Fitting a nanobody to a PaaI family thioesterase

A surface made largely of alanine and glycine gives a binder few side chains to grip. That was the problem at this site on a PaaI family thioesterase from Nevskiaceae, where a helix offered small residues and exposed backbone beside a leucine, a glutamate and an arginine, and nearby loops added more nonpolar surface. A binder had to cover the greasy parts while finding partners for the polar groups it buried.

The target sequence, possibly one domain of the protein: MAELKLSAAEVQALIRGGLPAAAQHGVEIAQVTPHESRIRVPFHEGMLRPGGVISGPTLFAAADTAMYALVLARAGAQLMAVTSNMTINFLNKAAAGDVLGHARLLKFGRRLVVMDVALSTGAAPEVVVAHATGSYALPMA

The starting binder, a 113-residue nanobody: DVQLVESGGGLVQPGGSLRLSCAASESLASIEVMAWYRQGPGEQRELVAVIRNNGATYYADSVKGRFTISRDNAKNMVYLLMSNLRPEDTAVYYCNRIGEEPWGQGTQVTVSS

Predicted structure:
């Protein structure tokens, strides 16, 4: 059976403790399961690009955070796990609002964890504005 | 393999203060993240505070502003300074490397008139 090593609260503490911007902006780990994570990045004006939409770099960072949360939840406090790759497709205009990330586990390997992330905003949570695939490398045991 | 021994608990009146200690059997400097948890009567163990090697901290909302976590790597010690204690802070307190088994025996804190 797949097991969860850390709760959402524990993952949130690790992420906020290691990433000052996540702490400053109140990044929330809303849920973790053995196969999924859900994060919320509360809206702040720094997330916008000219034109008043959520910037690509903001969406990319949220996707990365959602994957990292899932890695920590499954692997424990392996803080040196690093992004190996991530590809993002921007699908729809991202209206101002909280950014919601939903990561799903595709493969939990010994050294590589493969995931995808659907991103949306709080104004229309059902509309996927960006989708990423990517992987994290785990340190050798 | 890291042994963590909690101490410093006791009976204290509401509004009082107490400092908990956690002694590590191995070099604390090699452990990036240390935490305090607590478990009240009939409750699940909950995260209270976190400290990293670089001094960065995190606190649960219920204790923020009242508790201070610190670490002294040279002495292999982690501390939790608890101030303005309330009856709801009554619990067994544990230190741990976030989510790692086994847990120590913990140290009892009782806040009562």
């Amino acid at each position: 059976m797949a097991e969860l090593k850390l709760s959402a609260a524990e993952v949130q503490a690790l992420i906020r403790g290691g990433l000052p911007a996540a702490a400053q902006h109140g990044v929330e780990i809303a849920q973790v399961t053995p196969h999924e994570s859900r994060i919320r990045v509360p809206f702040h004006e720094g997330m916008l690009r000219p034109g008043g939409v959520i910037s690509g770099p903001t969406l990319f960072a949220a996707a990365d955070t959602a994957m990292y949360a899932l890695v920590l939840a499954r692997a424990g406090a392996q803080l040196m796990a690093v992004t190996s790759n991530m590809t993002i497709n921007f699908l729809n205009k991202a209206a101002a609002g909280d950014v919601l990330g939903h990561a799903r586990l595709l493969k939990f390997g010994r050294r590589l964890v493969v995931m995808d992330v659907a991103l949306s905003t709080g104004a229309a949570p059902e509309v996927v504005v960006a989708h990423a695939t990517g992987s994290y490398a785990l340190p050798m045991a | 393999d890291v042994q963590l021994v909690e101490s410093g608990g006791g009976l204290v009146q509401p509004g009082g203060s107490l400092r908990l200690s956690c002694a590590a059997s191995e070099s604390l400097a090699s452990i990036e993240v240390m935490a305090w948890y607590r478990q009240g009567p009939g409750e699940q163990r909950e995260l209270v505070a976190v400290i990293r090697n670089n001094g960065a901290t995190y606190y649960a909302d219920s204790v923020k502003g009242r508790f201070t976590i610190s670490r002294d790597n040279a002495k292999n010690m982690v501390y939790l300074l608890m101030s303005n204690l309330r009856p709801e802070d009554t619990a067994v307190y544990y230190c741990n490397r976030i989510g790692e088994e086994p847990w120590g025996q913990g140290t009892q804190v009782t806040v009562s008139s």

The structures and binding effects described here, however plausible, were all predicted and never measured. Residues are numbered sequentially along each chain, without an antibody numbering scheme.

In the starting model, the nanobody's framework met target Glu10 through Tyr37 and Leu47, with Tyr37 forming a hydrogen bond. Glu32 of CDR1 lay against target Leu79, and all three CDR loops reached the helix. Each mutant was built on the current lead and compared with it, beginning with this design.

Mutant 1. I98Y changed a CDR3 isoleucine that packed against target Glu10 and Leu14. As long as I98Y was included, the binder was predicted to fall far short of the current lead. The mutant had no reliable bound pose, so its contacts could not be read. A long, flat ring may have fitted poorly where a compact, branched side chain had sat.

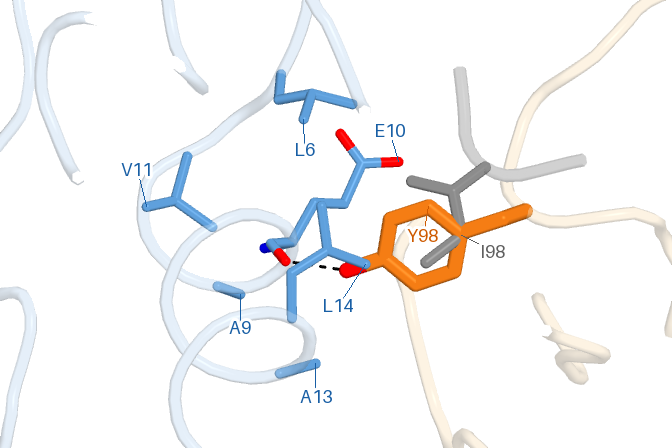
I98Y near target Leu6, Glu10 and Leu14, with the old side chain in gray, the new one in orange and target residues in blue. The close-ups each come from a single predicted structure, whose polar contacts are dashed; the description keeps to bonds found in a majority of the models.

Mutant 2. Y58R replaced a CDR2 tyrosine resting on target Ala13, and I98L reshaped the side chain against Glu10 and Leu14. The predicted result was a much worse binder, with no trustworthy placement on the target. Arginine added charge beside a nonpolar contact, while leucine moved the branch point of the side chain. Either could have been responsible.

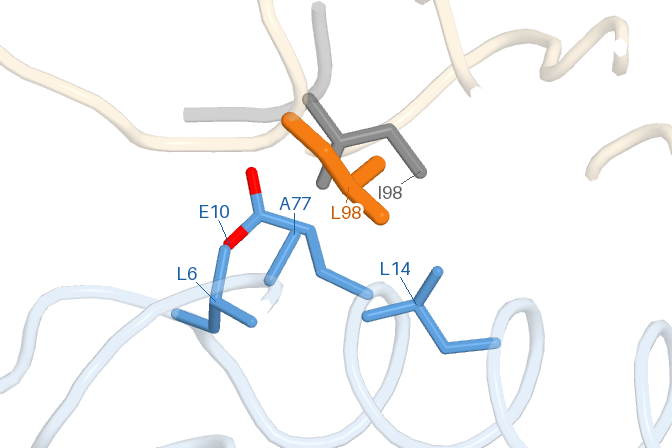
I98L beside target Leu6, Glu10, Leu14 and Ala77.

Mutant 3. V33I enlarged a CDR1 valine that lay against target Leu14 and Leu79, and G99A altered a CDR3 glycine that only grazed Leu6 and Glu10. This variant probably bound worse, according to the prediction, though the drop was less severe than the previous two. Its pose was uncertain. Each change added just one carbon, which hinted at limited room or a need for glycine's backbone freedom.

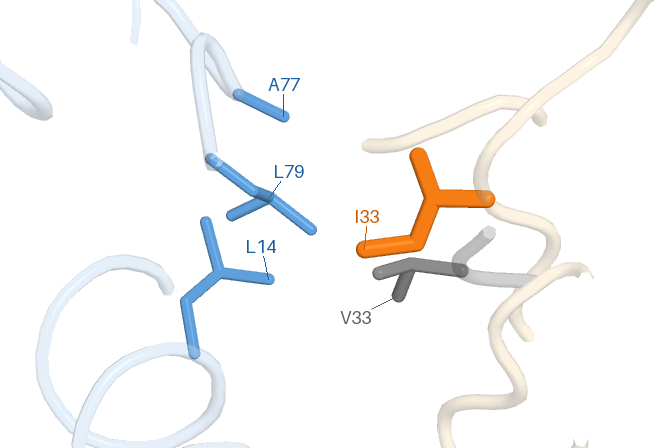
V33I among target Leu14, Ala77 and Leu79.

Mutant 4. R52K changed the CDR2 arginine that hydrogen-bonded to the backbone of target Leu14 and Gly17 and lay over Gly17 and Gly18. It came with G99Q, at the glycine near Leu6 and Glu10. Put simply, the pair was predicted to make the binder stick far less tightly. No dependable pose emerged. Lysine keeps the charge but lacks arginine's broad, flat array of hydrogen-bond donors, a possible cost that could not be separated from that of the glutamine.

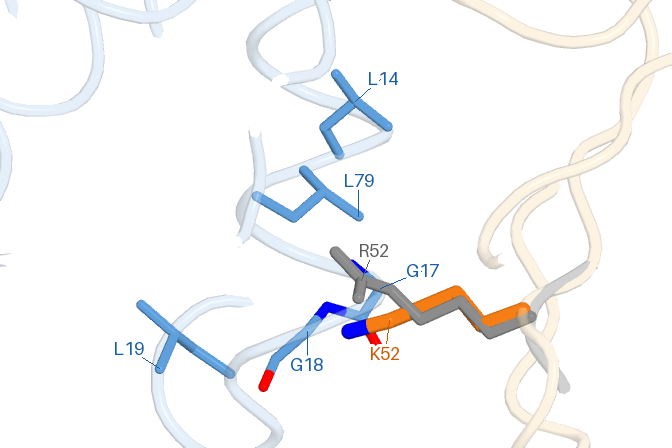
R52K overlaid on the earlier design's pose, near target Leu14, Gly17 and Gly18.

Mutant 5. Y58M replaced the ring on target Ala13 with a flexible chain, and G99E put an acid where glycine had brushed Leu6 and Glu10. With both included, the binder was expected to underperform the current lead badly. The model could not place it with confidence. Repulsion between the new glutamate and target Glu10 was one possibility, but the methionine might also have contributed.

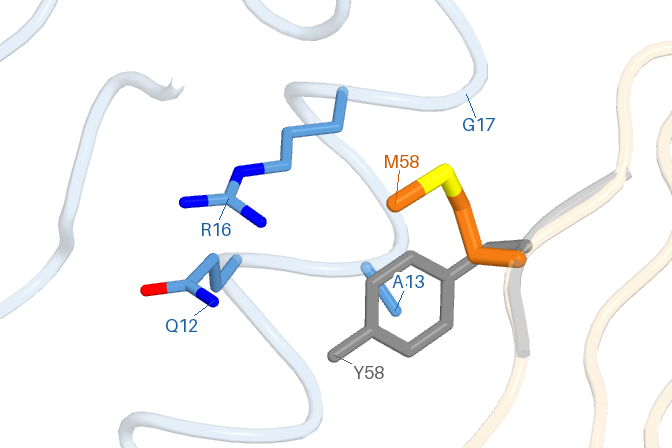
Y58M beside target Gln12, Ala13, Arg16 and Gly17.

Mutant 6. I98Y and G99I added bulk at neighboring CDR3 positions, one packed against target Glu10 and Leu14 and the other just within reach of Leu6 and Glu10. The computed verdict was a far weaker binder, again without a settled pose. I98Y had caused a large predicted loss by itself, so this showed only that isoleucine next door did not rescue it.

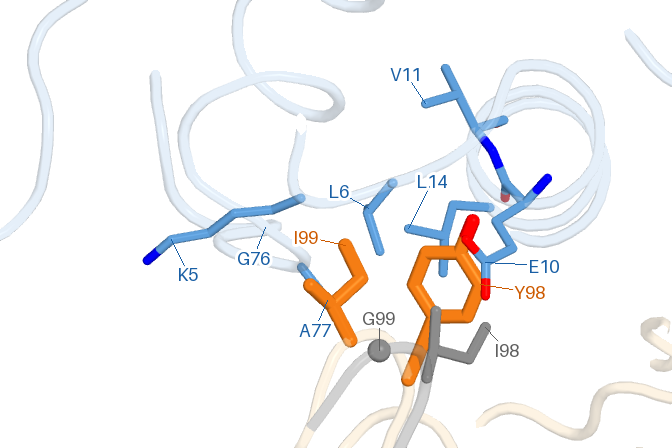
I98Y and G99I overlaid on the earlier design's pose, near target Leu6, Glu10 and Leu14.

Mutant 7. Y58R and I98R put arginines in place of the tyrosine on target Ala13 and the isoleucine on Glu10 and Leu14. This variant probably bound much worse, by the model's estimate, and its position was unresolved. An arginine at 98 could in principle pair with Glu10, but it would also give up a nonpolar partner for Leu14. Neither change was isolated here.

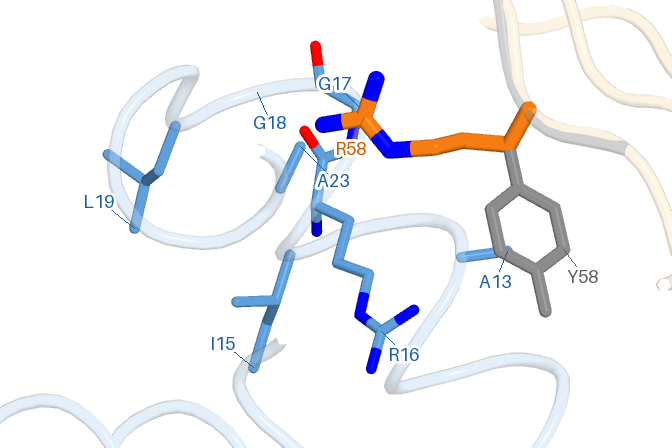
Y58R overlaid on the earlier design's pose, near target Ala13, Arg16 and Gly17.

Mutant 8. V33M lengthened the side chain against target Leu14 and Leu79, while R52L replaced the arginine bonded to the backbone of Leu14 and Gly17. In short, the two were predicted to loosen the binder's hold greatly. There was no credible pose to inspect. Leucine's side chain cannot donate hydrogen bonds, and methionine may have needed more room than valine, so both were suspects.

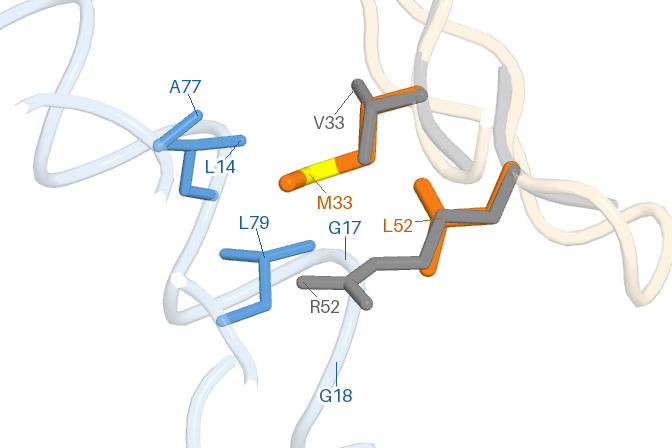
V33M and R52L overlaid on the earlier design's pose, near target Leu14, Gly17, Gly18 and Leu79.

Mutant 9. Y58L alone exchanged the tyrosine on target Ala13 for a smaller aliphatic residue. As long as it carried Y58L, the binder was predicted to trail the current lead by a wide margin. Leucine evidently did not substitute for tyrosine in this setting, but with the pose in doubt, no contacts explained why.

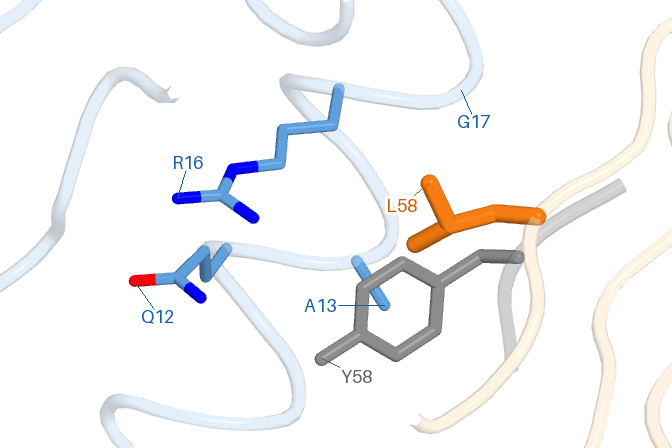
Y58L beside target Gln12, Ala13, Arg16 and Gly17.

Mutant 10. R52K and I98L made conservative swaps at the arginine bonded to the target backbone and the isoleucine against Glu10 and Leu14. The prediction was a much poorer binder, with no reliable bound arrangement. Keeping the charge at one position and the hydrophobicity at the other was not enough, which suggested that exact shape mattered at one or both.

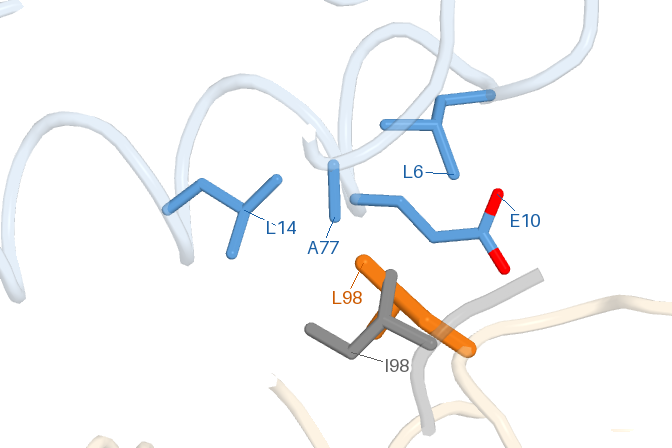
I98L near target Leu6, Glu10, Leu14 and Ala77.

Mutant 11. Y58I put a branched side chain in place of the ring on target Ala13, alongside G99E at the glycine near Leu6 and Glu10. The variant probably bound far worse, the model indicated, and could not be positioned securely. It shared G99E with mutant 5, which cast suspicion on the acid, although Y58L had shown that changing position 58 could be costly by itself.

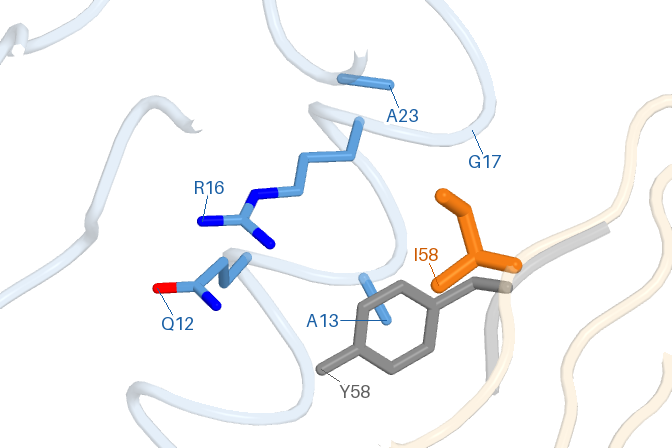
Y58I near target Gln12, Ala13, Arg16 and Gly17.

Mutant 12. V50T replaced a methyl group with a hydroxyl on a CDR2 valine that made only glancing contact with target Ala13. Put simply, V50T was predicted to make the binder stick much more tightly, and this mutant became the current lead. Thr50 still only grazed Ala13, so its contacts did not explain the gain. Threonine has nearly the shape of valine, and its polarity may have suited a partly exposed position or helped steady the loop.

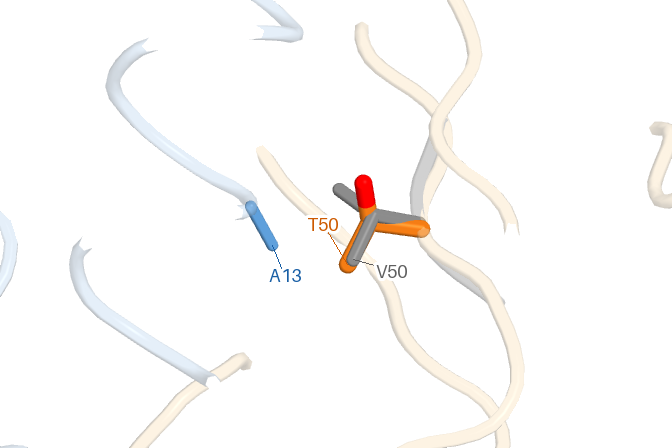
V50T beside target Ala13.

Mutant 13. V33A trimmed the CDR1 valine, which in the new lead packed against target Leu14. With V33A included, the binder was expected to lag far behind the current lead. Alanine hardly reached Leu14, and binder Tyr37 also lost its packing against target Glu10. Valine's two methyl groups appeared to fill space at Leu14 and help seat the nearby framework.

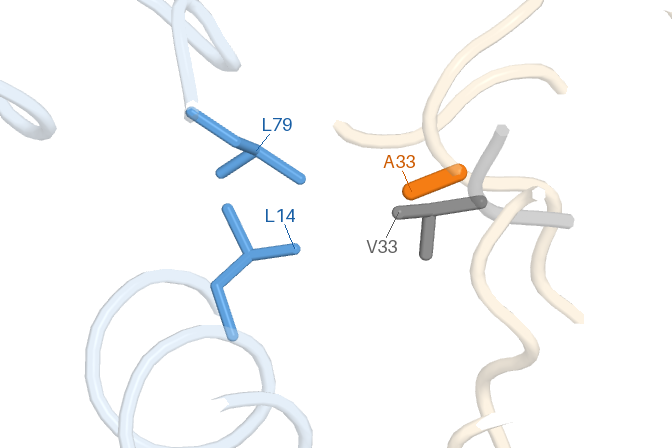
V33A near target Leu14 and Leu79.

Mutant 14. E32R reversed the charge of a CDR1 residue that now only skimmed target Leu79, and R52Y replaced the arginine, which in this lead hydrogen-bonded to the backbone of Leu14. The modelled outcome was a much worse binder. Arg32 remained at the fringe of Leu79, while Tyr52 spread over Leu14, Gly17, Gly18 and Leu79 without the hydrogen bond. Broader packing may have been poor compensation for that bond, though the charge reversal could also have hurt.

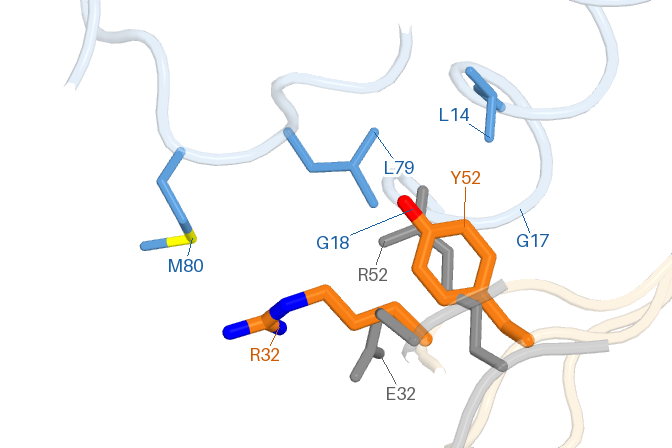
R52Y and E32R near target Leu14, Gly17, Gly18, Leu79 and Met80.

Mutant 15. T50I put a larger, nonpolar residue in place of the threonine that lightly touched target Ala13. The T50I variant probably bound much worse, going by the prediction. Isoleucine packed against both Ala13 and Leu14, but binder Leu47 lost its contact with target Glu10. The extra bulk may have propped the framework away from the helix, on top of any cost of removing the hydroxyl.

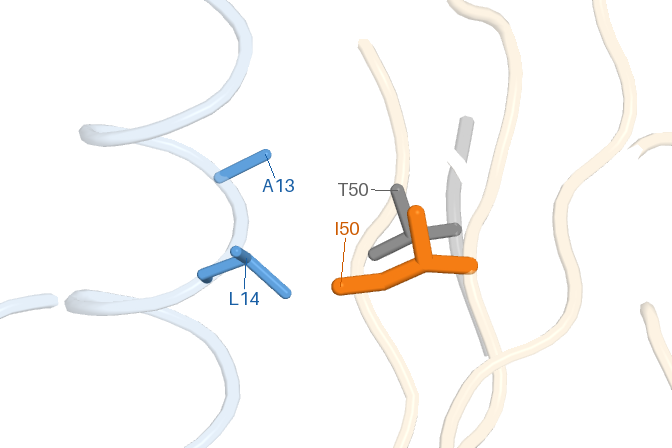
T50I beside target Ala13 and Leu14.

Mutant 16. E32Y and T50L enlarged two residues that had only slight contact with the target, at Leu79 and Ala13 respectively. Together they were predicted to make the binder stick far less tightly. Tyr32 reached target Met80 and Leu50 lay against Ala13 and Leu14, yet binder Leu47 again parted from Glu10. The resemblance to T50I pointed to crowding at position 50, without ruling out an effect of E32Y.

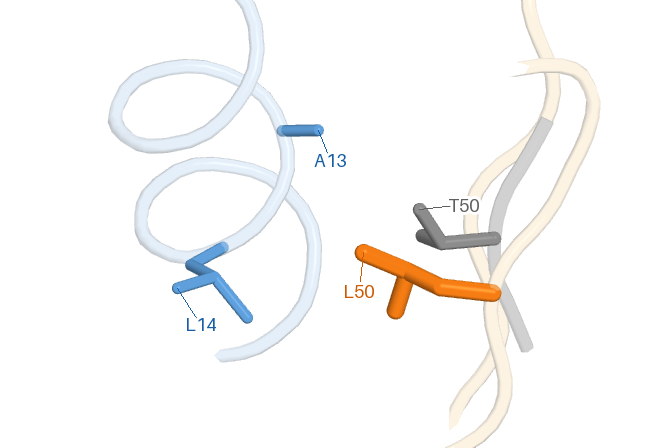
T50L beside target Ala13 and Leu14.

Mutant 17. A56P changed a CDR2 alanine that just brushed target Gly17. Y58V shortened the tyrosine, which in this lead hydrogen-bonded to Gln12 and packed against Ala13 and Arg16. As long as both were included, the binder was predicted to outbind the current lead, and both were kept. Pro56 settled against Gly17, Val58 retained the packing on Ala13 and Arg16 without the Gln12 bond, and binder Arg52 regained its hydrogen bond to the Gly17 backbone. Proline may have stiffened the loop in a helpful shape, but neither change was tested alone. The earlier replacements at 58 had lacked both Thr50 and Pro56, so valine's acceptance might have depended on those neighbors.

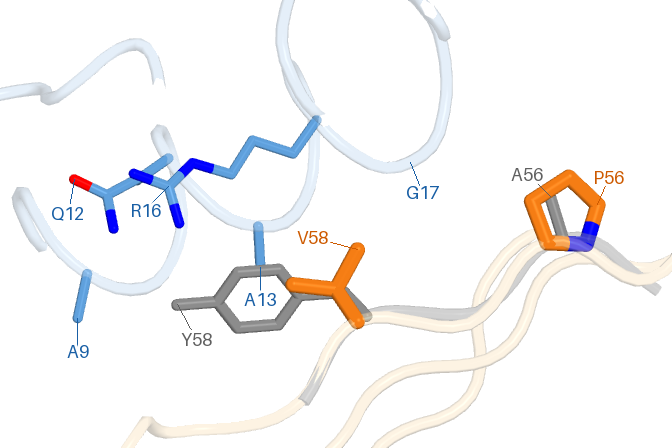
Y58V and A56P near target Gln12, Ala13, Arg16 and Gly17.

The best design overall carried V50T, A56P and Y58V, all in CDR2. It had a confidently modelled interface and was predicted to bind far better than the starting nanobody.

Its sequence: DVQLVESGGGLVQPGGSLRLSCAASESLASIEVMAWYRQGPGEQRELVATIRNNGPTVYADSVKGRFTISRDNAKNMVYLLMSNLRPEDTAVYYCNRIGEEPWGQGTQVTVSS

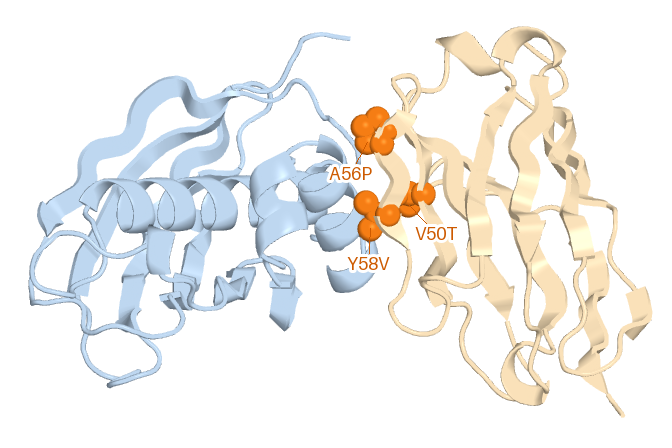
The final complex, with the target in pale blue, the binder in pale orange and the side chains that differ from the start as orange spheres.

For this target, the predictions favored a close fit along the helix. Target Leu14 was best served by medium-sized, branched nonpolar residues, the binder's Val33 and Ile98. Target Glu10 took a hydrogen bond from Tyr37 and packing from Tyr37, Leu47 and Ile98, while Glu32 lay against target Leu79 at the edge. The backbone of Leu14 and Gly17 appeared to want a hydrogen-bond donor such as Arg52, although that residue was never changed alone. In the rest of CDR2, the predictions favored small, polar threonine at 50, and proline at 56 together with valine at 58 to cover target Gly17, Ala13 and Arg16.

They argued against shrinking Val33, putting tyrosine at 98, adding nonpolar bulk at 50 or using leucine at 58 in the starting loop. Every mutant that replaced Arg52 or Gly99 also fared worse, always alongside another change, so keeping both was the cautious choice. Extra packing was no guarantee of better predicted binding, particularly when it came with the loss of a backbone hydrogen bond or of framework contact with Glu10.